# Minibinder substitutions at the surface of an Aureispira S24/S26 peptidase

## Target and site

The target was an S24/S26 family peptidase from Aureispira, possibly a single domain of the protein, and the binder was a 79-residue miniprotein. No experimental measurements were made, so all structures and binding effects are computational predictions.

Target sequence: MNNLAFYIQGNSMAPTISNGDMVICRELEPFESIEENELYAIITTSGIVMVKRIQKVRRNGNSQIIQLKLADDNQPEKSAFKIPTCNIRTLLKVEEKLTATA

Starting binder: MSSFLEKLPDSNGNQLEKIKAVNIDGKDYWIFYDPKTKRFLVLIRDKGKYSFESVTKKELDKIKNPEARKIVEEYVKKL

Here is the predicted structure of the unmutated complex.
């Protein structure tokens, strides 16, 4: 099982995920469905890393996912944007958020 | 050590340097240093459960796990 951790900088996903949190993510299995309104880490083909909520999954006529609508939790309507799936290298489901306890 | 957390990416695509990755008595320890905030990041996995601490070098006594505290203290002595 391929897990990856991300250290969170910024407040785009506040209050769900705060600056200085860490998220533990699991790379999706082949054929695993994408869950709308859940948190995902996205690595684009250009190497951009982001953590967003997938608001909407768009499919073509062959049930292939072709586009995701992504949003920041701190401004879910204003921040929303669409990314074609051909621009995504890696999609990981956020499994756990860790907030520092020191 | 395995490829998990060789470097810790942040949500902006930067990578933090690993100080130590070690398994001791079945627990995994990953320790990183964030030079922007001057904080040590301590991630421990024990039986599938994660814990996470973030401390400055003035707060090392707040690290709860004694093995992780030793690792960070040894690193700080080299600075």
């Amino acid at each position: 099982m391929n897990n990856l951790a991300f250290y969170i900088q910024g407040n785009s996903m506040a209050p769900t995920i705060s600056n200085g949190d860490m998220v533990i993510c699991r790379e999706l299995e082949p054929f695993e469905s994408i869950e709308e309104n859940e948190l995902y880490a996205i690595i684009t083909t250009s190497g951009i890393v982001m953590v967003k909520r997938i608001q909407k999954v768009r499919r073509n006529g062959n049930s292939q996912i072709i586009q995701l609508k992504l949003a920041d939790d701190n401004q879910p309507e204003k921040s929303a944007f669409k990314i074609p799936t051909c621009n995504i290298r890696t999609l990981l489901k956020v499994e756990e958020k860790l907030t520092a306890t020191a | 050590m395995s490829s998990f957390l060789e470097k810790l990416p942040d949500s902006n695509g930067n990578q933090l340097e690993k100080i130590k990755a070690v398994n001791i008595d079945g627990k995994d320890y990953w320790i990183f240093y964030d030079p922007k905030t001057k904080r040590f990041l301590v991630l421990i996995r024990d039986k599938g459960k994660y814990s996470f601490e973030s401390v400055t070098k003035k707060e090392l006594d707040k690290i709860k796990n004694p093995e992780a505290r030793k690792i960070v203290e040894e690193y700080v002595k080299k600075l």

The site comprised the target's N-terminal strand around Tyr7, a patch containing Met22 and Ile24, and the C-terminal stretch from Leu98 onward. The binder's first strand ran beside the target's N-terminal strand, and its fifth met the C-terminal stretch. Each candidate was compared with the parent sequence, meaning the best design at that point. All substitutions were in the binder.

## Contacts around target Tyr7 and Leu98

The first candidate was Asp10Glu/Thr37Val/Tyr50Trp/Ser54Gln. Asp10 had contacted target Tyr7 and hydrogen-bonded to Gln9, Tyr50 had rested on target Ile24 and Leu98, and the other two had only grazed the target. Benchmarked against the parent sequence, it ranked far lower for predicted binding. No reliable pose emerged. Three side chains grew, so crowding was plausible, but none could be singled out.

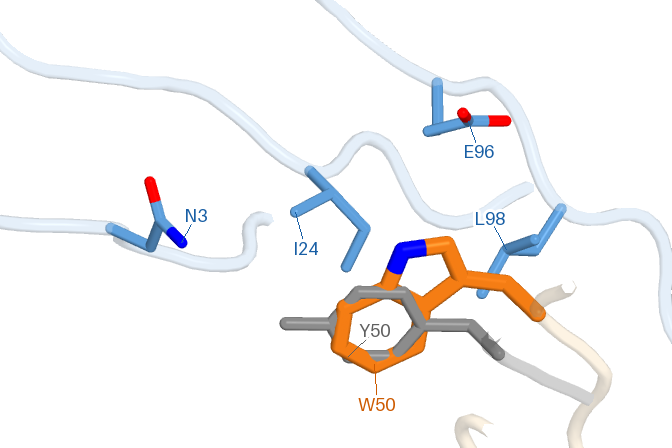
Tyr50Trp near target Ile24 and Leu98, with the old side chain gray, the new one orange and target residues blue. Throughout, dashed lines are the polar contacts of just the one model drawn; only those that persist from model to model count as bonds in the text.

Phe4Asp/Leu8Asn/Asp10Phe/Leu16Phe altered residues facing the target's N-terminal segment. Phe4 had touched target Asn3; Leu8 had covered Ala5, Tyr7 and Met22; and Asp10 and Leu16 had adjoined Tyr7. With these in place, the target was predicted to be engaged less well. The pose was uncertain, and making two hydrophobic contacts polar may have contributed.

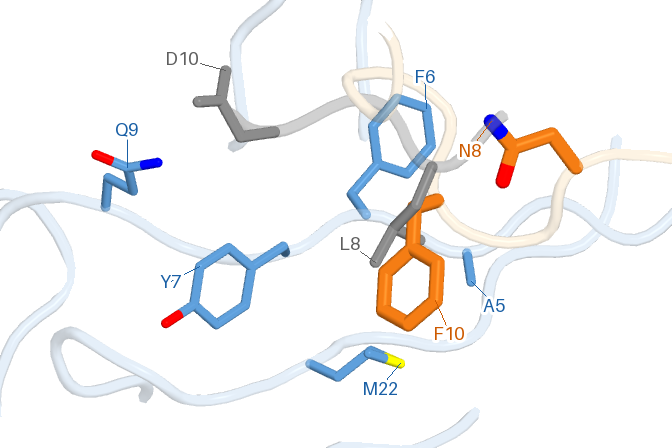
Asp10Phe and Leu8Asn laid onto the earlier pose, near target Ala5, Tyr7, Gln9 and Met22.

Asp10Ser/Lys36Arg/Leu41Lys/Tyr50Ala replaced Asp10 and Tyr50 again, along with Lys36, which had brushed target Gln9, and Leu41, which had lain against target Tyr7. The combination appeared neutral for computed binding. The pose differed, however: Arg36 met target Tyr7, Lys41 met Met22, Ser10 skimmed Ile48 and Met50, and Ala50 had no stable contact. The tie therefore said little about the original arrangement.

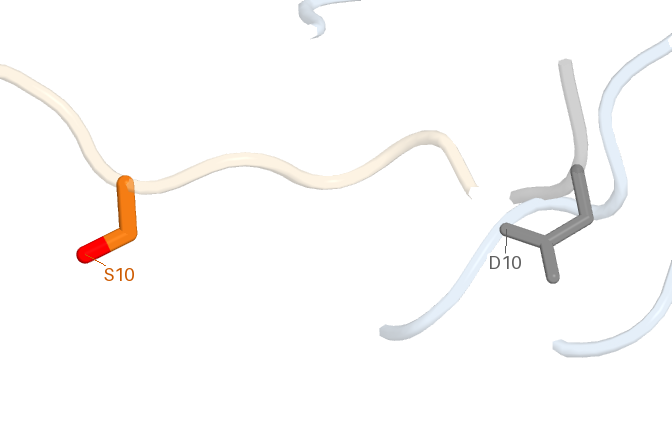
Asp10Ser, with the old binder laid onto the new pose and no target residue close enough to draw.

## The target's C-terminal stretch and Met22 patch

Val55Ile added a methylene group to a fifth-strand residue that had just reached target Ala102. The variant ranked higher for predicted binding and became the parent sequence. Ile55 still touched Ala102 only lightly, and binder Leu8 lost its contact with target Met22, so the contacts did not explain the gain.

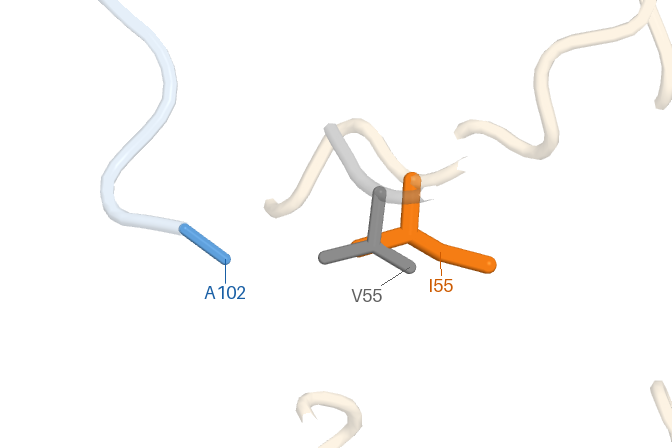
Val55Ile beside target Ala102.

Leu43Trp enlarged a fourth-strand residue that had rested on target Met22. With tryptophan in place, modelled engagement was far worse. No dependable pose was obtained, suggesting that the rigid indole did not fit the space leucine had occupied.

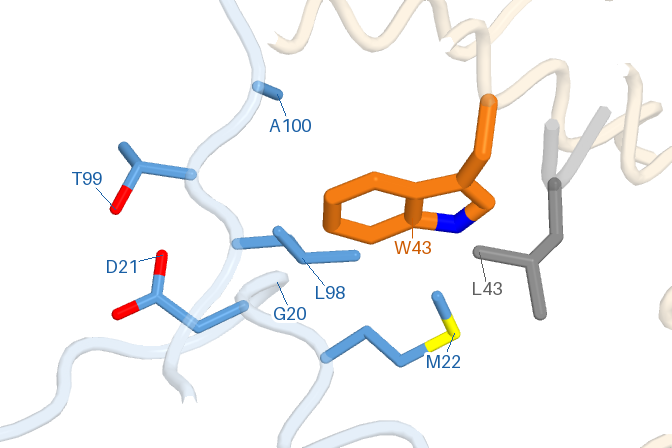
Leu43Trp near target Asp21, Met22 and Leu98.

Phe4Leu/Leu8Gly/Arg39Lys/Phe52Thr followed. Phe4 had contacted target Asn3 and Leu4, Leu8 had spanned Ala5 to Tyr7, and Arg39 had grazed Tyr7. Phe52 had covered target Asp21, Met22 and Leu98 to Ala100 while hydrogen-bonding to Thr101. The set appeared to compromise predicted binding severely. The complex could not be placed with confidence, plausibly because two broad hydrophobic contacts were cut back together.

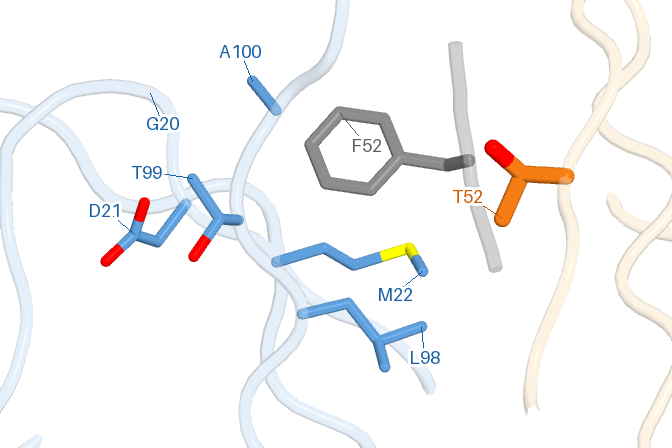
Phe52Thr near target Met22, Leu98 and Ala100.

## The loop beside target Tyr7 and Gln9

Ser11Val replaced a loop serine that had shared a backbone hydrogen bond with target Tyr7, touched Ile8 and hydrogen-bonded to the Gln9 backbone. Against the parent sequence, it ranked lower for predicted binding. Val11 kept the Tyr7 bond and packed against target Ile8, Met50 and Val51, but the Gln9 bond disappeared, as did hydrogen bonds from binder Pro9 and Asp10. The added packing apparently did not compensate for the lost polar contacts.

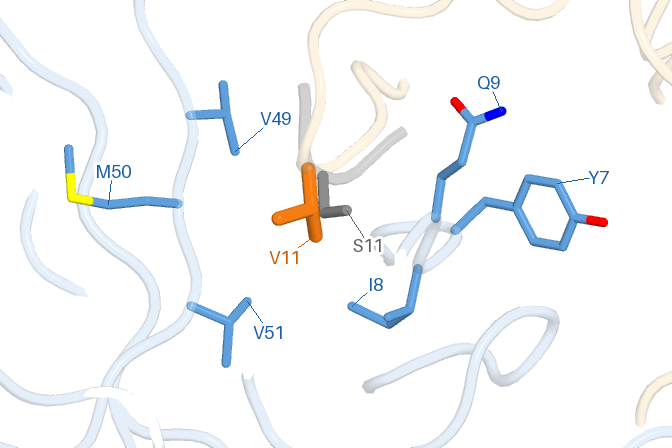
Ser11Val among target Tyr7, Ile8, Gln9, Met50 and Val51.

Ser11Leu put a longer hydrophobic side chain in place of the same serine. The target was again predicted to be engaged less well. Leu11 made no lasting contact, and binder Pro9 lost its backbone bond to target Tyr7. Like valine, leucine lacks the hydroxyl that may have positioned this loop.

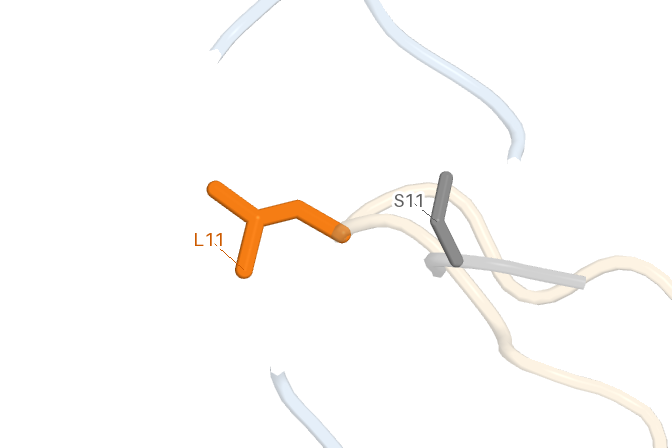
Ser11Leu, with the old binder laid onto the new pose and no target residue within drawing range.

Ser11Gly/Leu16Tyr/Asp34Tyr/Ser54Arg changed that serine, Leu16 on target Tyr7, and two marginal contacts: Asp34 near target Tyr7 and Gln9, and Ser54 near Ala100 and Ala102. Together they appeared to weaken computed binding. The pose shifted, bringing Arg54 onto target Tyr7 and leaving the other three without stable contacts. This fitted a role for the Ser11 hydroxyl without isolating it.

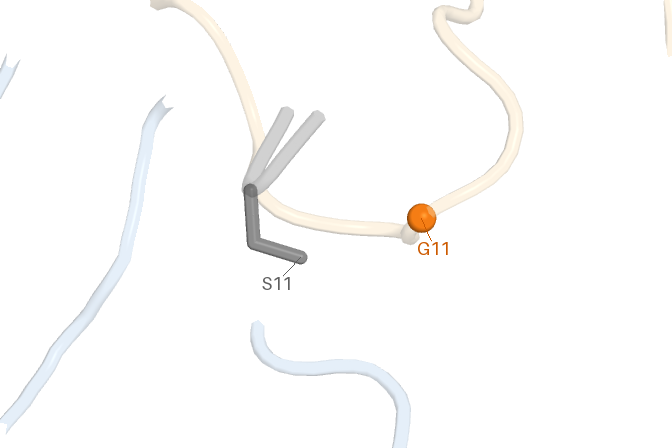
Ser11Gly, with the old binder laid onto the new pose and no target residue near enough to show.

Leu16Asn made the leucine against target Tyr7 polar. It ranked about equally with the parent sequence for predicted binding and was not retained. Asn16 only brushed Tyr7, while binder Leu8 regained target Met22, suggesting that close packing at position 16 was dispensable.

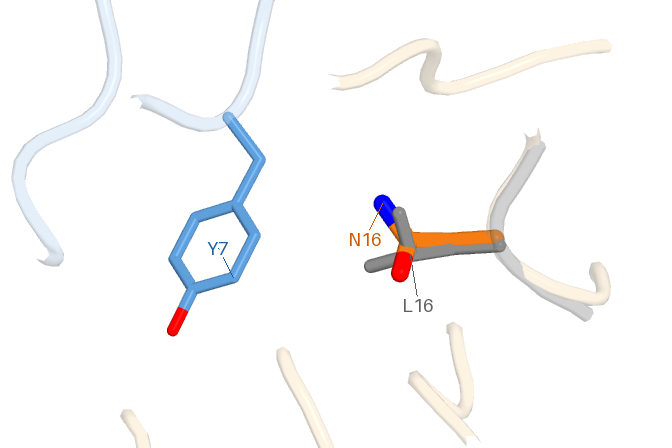
Leu16Asn beside target Tyr7.

## The binder's N-terminal segment and fifth strand

Pro9Ile replaced a first-strand proline that had packed against target Phe6 and formed a backbone hydrogen bond with Tyr7. With isoleucine in place, the target was predicted to be engaged better, and this candidate became the parent sequence. Ile9 kept both contacts and added a backbone bond to target Ala5, as did binder Lys7, although Asp10 lost its hold on target Tyr7 and Gln9. Proline has no backbone NH, so supplying one, on a residue that favors strands, probably extended the pairing between the chains.

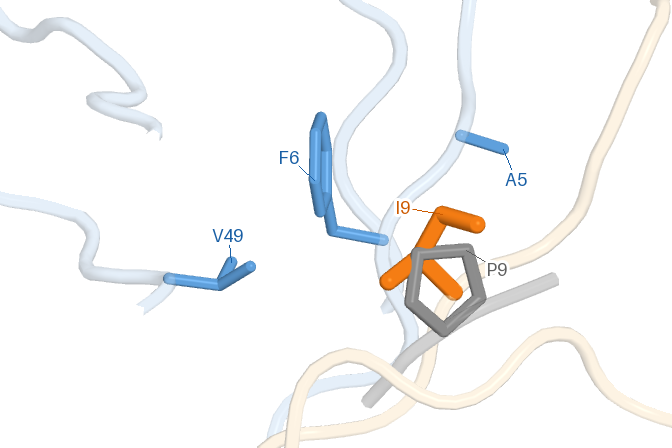
Pro9Ile near target Ala5, Phe6 and Val49.

Ile55Val restored valine at a position that by then packed against target Ala102. The reversal appeared to compromise predicted binding greatly. Val55 had no steady contact, and despite gains by binder Phe4 and Ser11, Lys7 lost its bond to target Ala5 and Tyr50 left target Ile24. The larger isoleucine may have helped seat the whole interface.

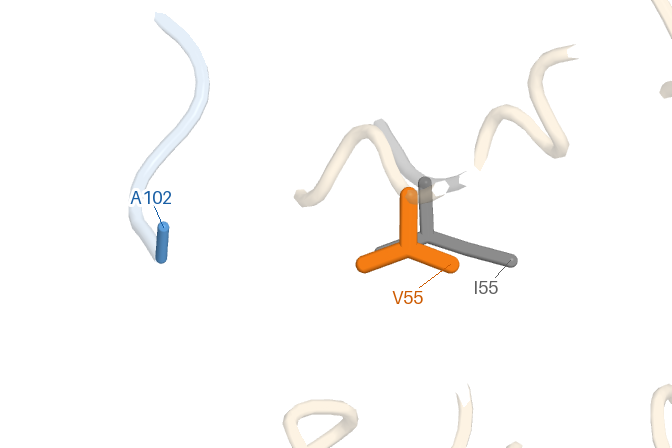
Ile55Val beside target Ala102.

Ser3Asp put a charge on a loop residue that had grazed target Asn3. Its predicted binding ranked level with that of the parent sequence, which was kept. Asp3 made no stable contact and binder Leu16 left target Tyr7, suggesting that neither contact mattered much.

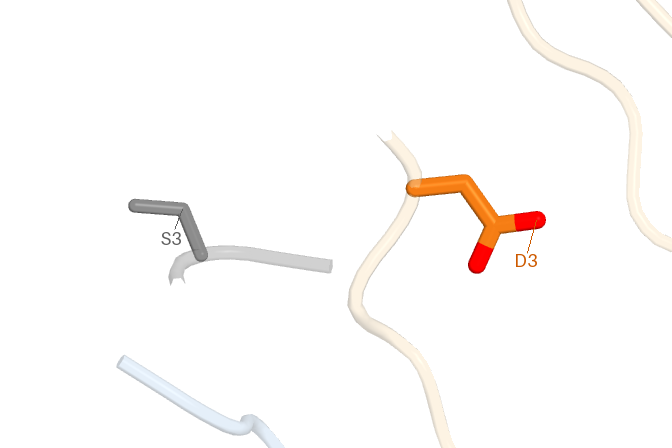
Ser3Asp, with the old binder laid onto the new pose and no target residue close enough to appear.

Leu5Ser/Glu6Leu/Lys7Glu/Lys36Ile came next. Leu5 had lain along target Asn3 to Ala5, Glu6 had shared a backbone bond with Asn3, Lys7 had touched Leu4 and paired with Ala5, and Lys36 had hydrogen-bonded to Gln9. Modelled engagement was better, and all four were carried forward. Glu7 preserved the lysine's contacts, whereas Ser5 and Leu6 only skimmed the target and Ile36 lost contact. These changes did not account for the gain, and no single substitution could be credited.

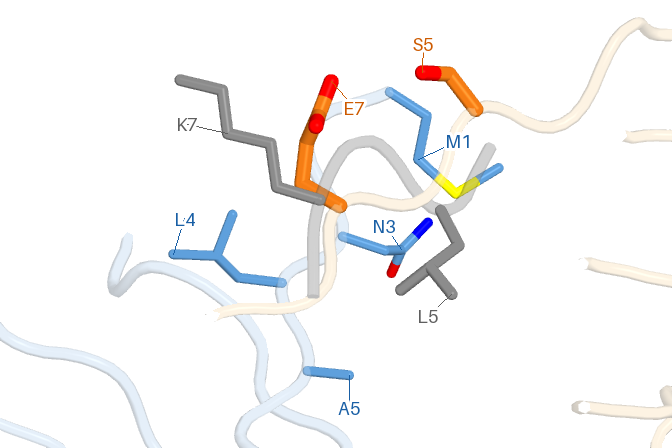
Lys7Glu and Leu5Ser near target Met1, Asn3, Leu4 and Ala5.

## The hydrophobic face and its supporting fold

Val76Ala shortened a helix residue that had no stable target contact. It appeared to reduce predicted binding. Ala76 was equally uninvolved, so any effect was presumably indirect, perhaps through looser packing within the binder.

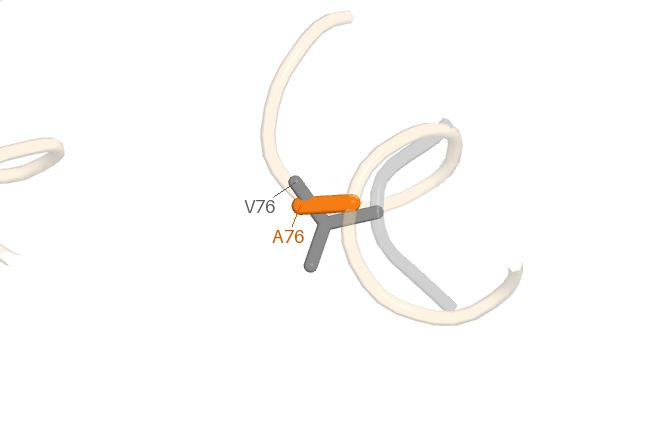
Val76Ala, with no target residue close enough to draw.

Ser5Val/Leu6Val/Asp10Ser/Phe52Ala combined three lightly contacting positions with Phe52, which had bridged the target's Met22 patch and C-terminal stretch. Benchmarked against the parent sequence, it ranked far lower for predicted binding. The first three remained marginal, while Ala52 kept only target Met22 and Leu98 and lost the Thr101 hydrogen bonds. Binder Leu43 also left target Met22. Loss of the aromatic ring was the likeliest cause, though it was not tested alone.

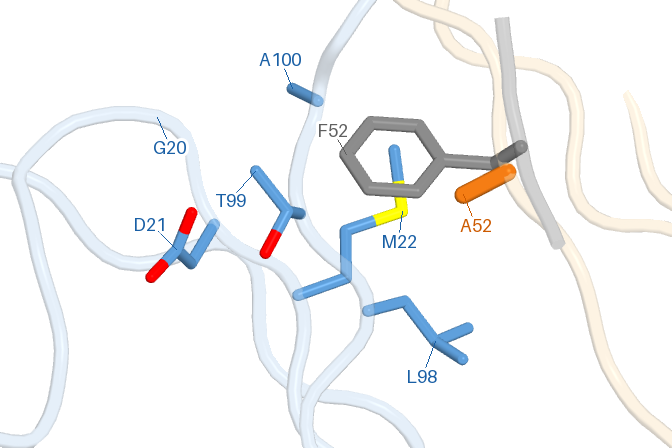
Phe52Ala near target Asp21, Met22, Leu98 and Ala100.

Ser54Trp enlarged a residue lying just within reach of target Tyr7, Ala100 and Ala102. With it in place, predicted engagement was far worse. No reliable pose was found. Candidates containing glutamine or arginine here had also ranked lower, consistent with limited room.

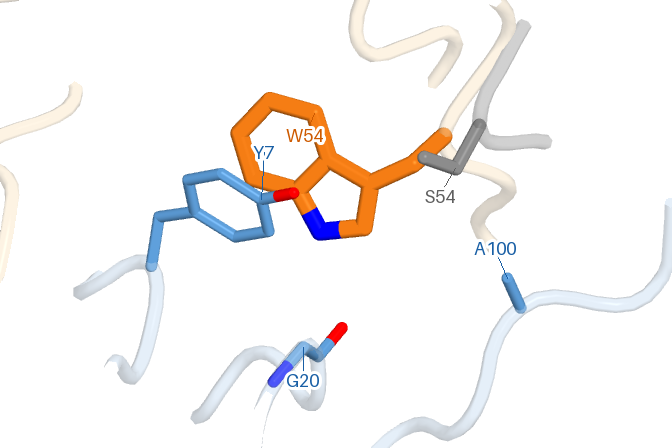
Ser54Trp laid onto the earlier pose, near target Tyr7, Gly20 and Ala100.

Leu8Ile moved the branch point of a side chain that had covered target Ala5, Phe6, Tyr7 and Met22. It appeared to compromise computed binding. Ile8 retained only Met22, implying that leucine's shape mattered as well as its hydrophobicity.

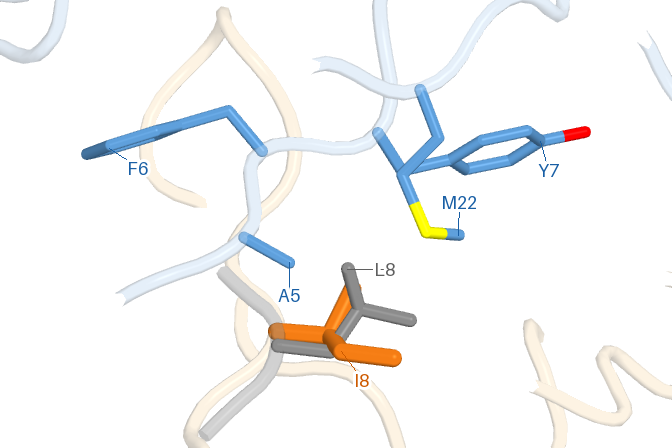
Leu8Ile among target Ala5, Phe6, Tyr7 and Met22.

Pro35Ser changed a loop residue with no steady target contact. The variant ranked lower for predicted binding. Ser35 also stayed clear of the target; binder Leu6 gained contacts, but Leu16 left target Tyr7 and Phe52 left target Asp21. Proline may have stiffened a loop that supported the binding face.

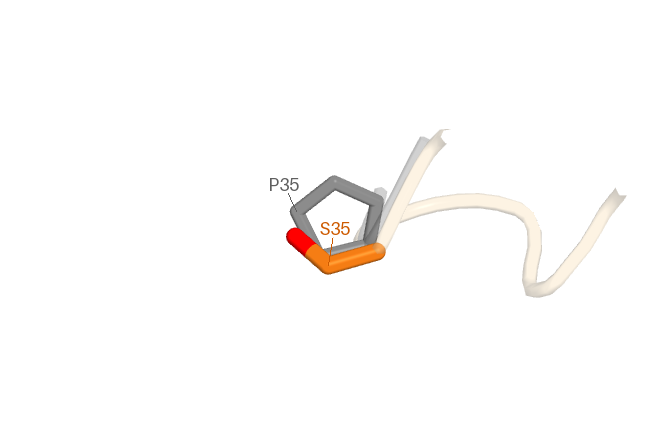
Pro35Ser, with no target residue within drawing range.

## Resulting design and interface preferences

The best design carried Leu5Ser/Glu6Leu/Lys7Glu/Pro9Ile/Lys36Ile/Val55Ile. It ranked far above the starting binder for predicted binding, with a confidently modelled interface.

Final binder: MSSFSLELIDSNGNQLEKIKAVNIDGKDYWIFYDPITKRFLVLIRDKGKYSFESITKKELDKIKNPEARKIVEEYVKKL

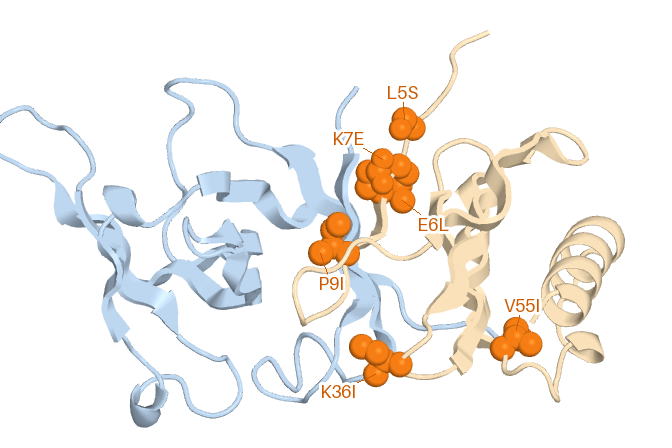
The final complex, with the target pale blue, the binder pale orange and side chains that differ from the start as orange spheres.

The predictions favored a binder that paired backbones with the target at two places. Binder positions 7 and 9 bonded to target Ala5 and Tyr7, with isoleucine preferred to proline at 9, and Phe52 bonded to target Thr101. Between these lay a fitted hydrophobic face: Leu8 across target Ala5 to Tyr7 and Met22, Leu41 on Tyr7, Leu43 on Met22, Tyr50 on Ile24 and Leu98, and the Phe52 ring across Met22 and Leu98 to Ala100. Isoleucine was preferred to valine at 55, near target Ala102.

Serine was favored over valine or leucine at 11, although that comparison preceded Pro9Ile. Positions 3 and 16 tolerated the polar replacements tested. The predictions argued against tryptophan at 43 or 54, isoleucine at 8 and, less directly, small residues at 52. They also favored keeping Pro35 and Val76, although neither steadily touched the target.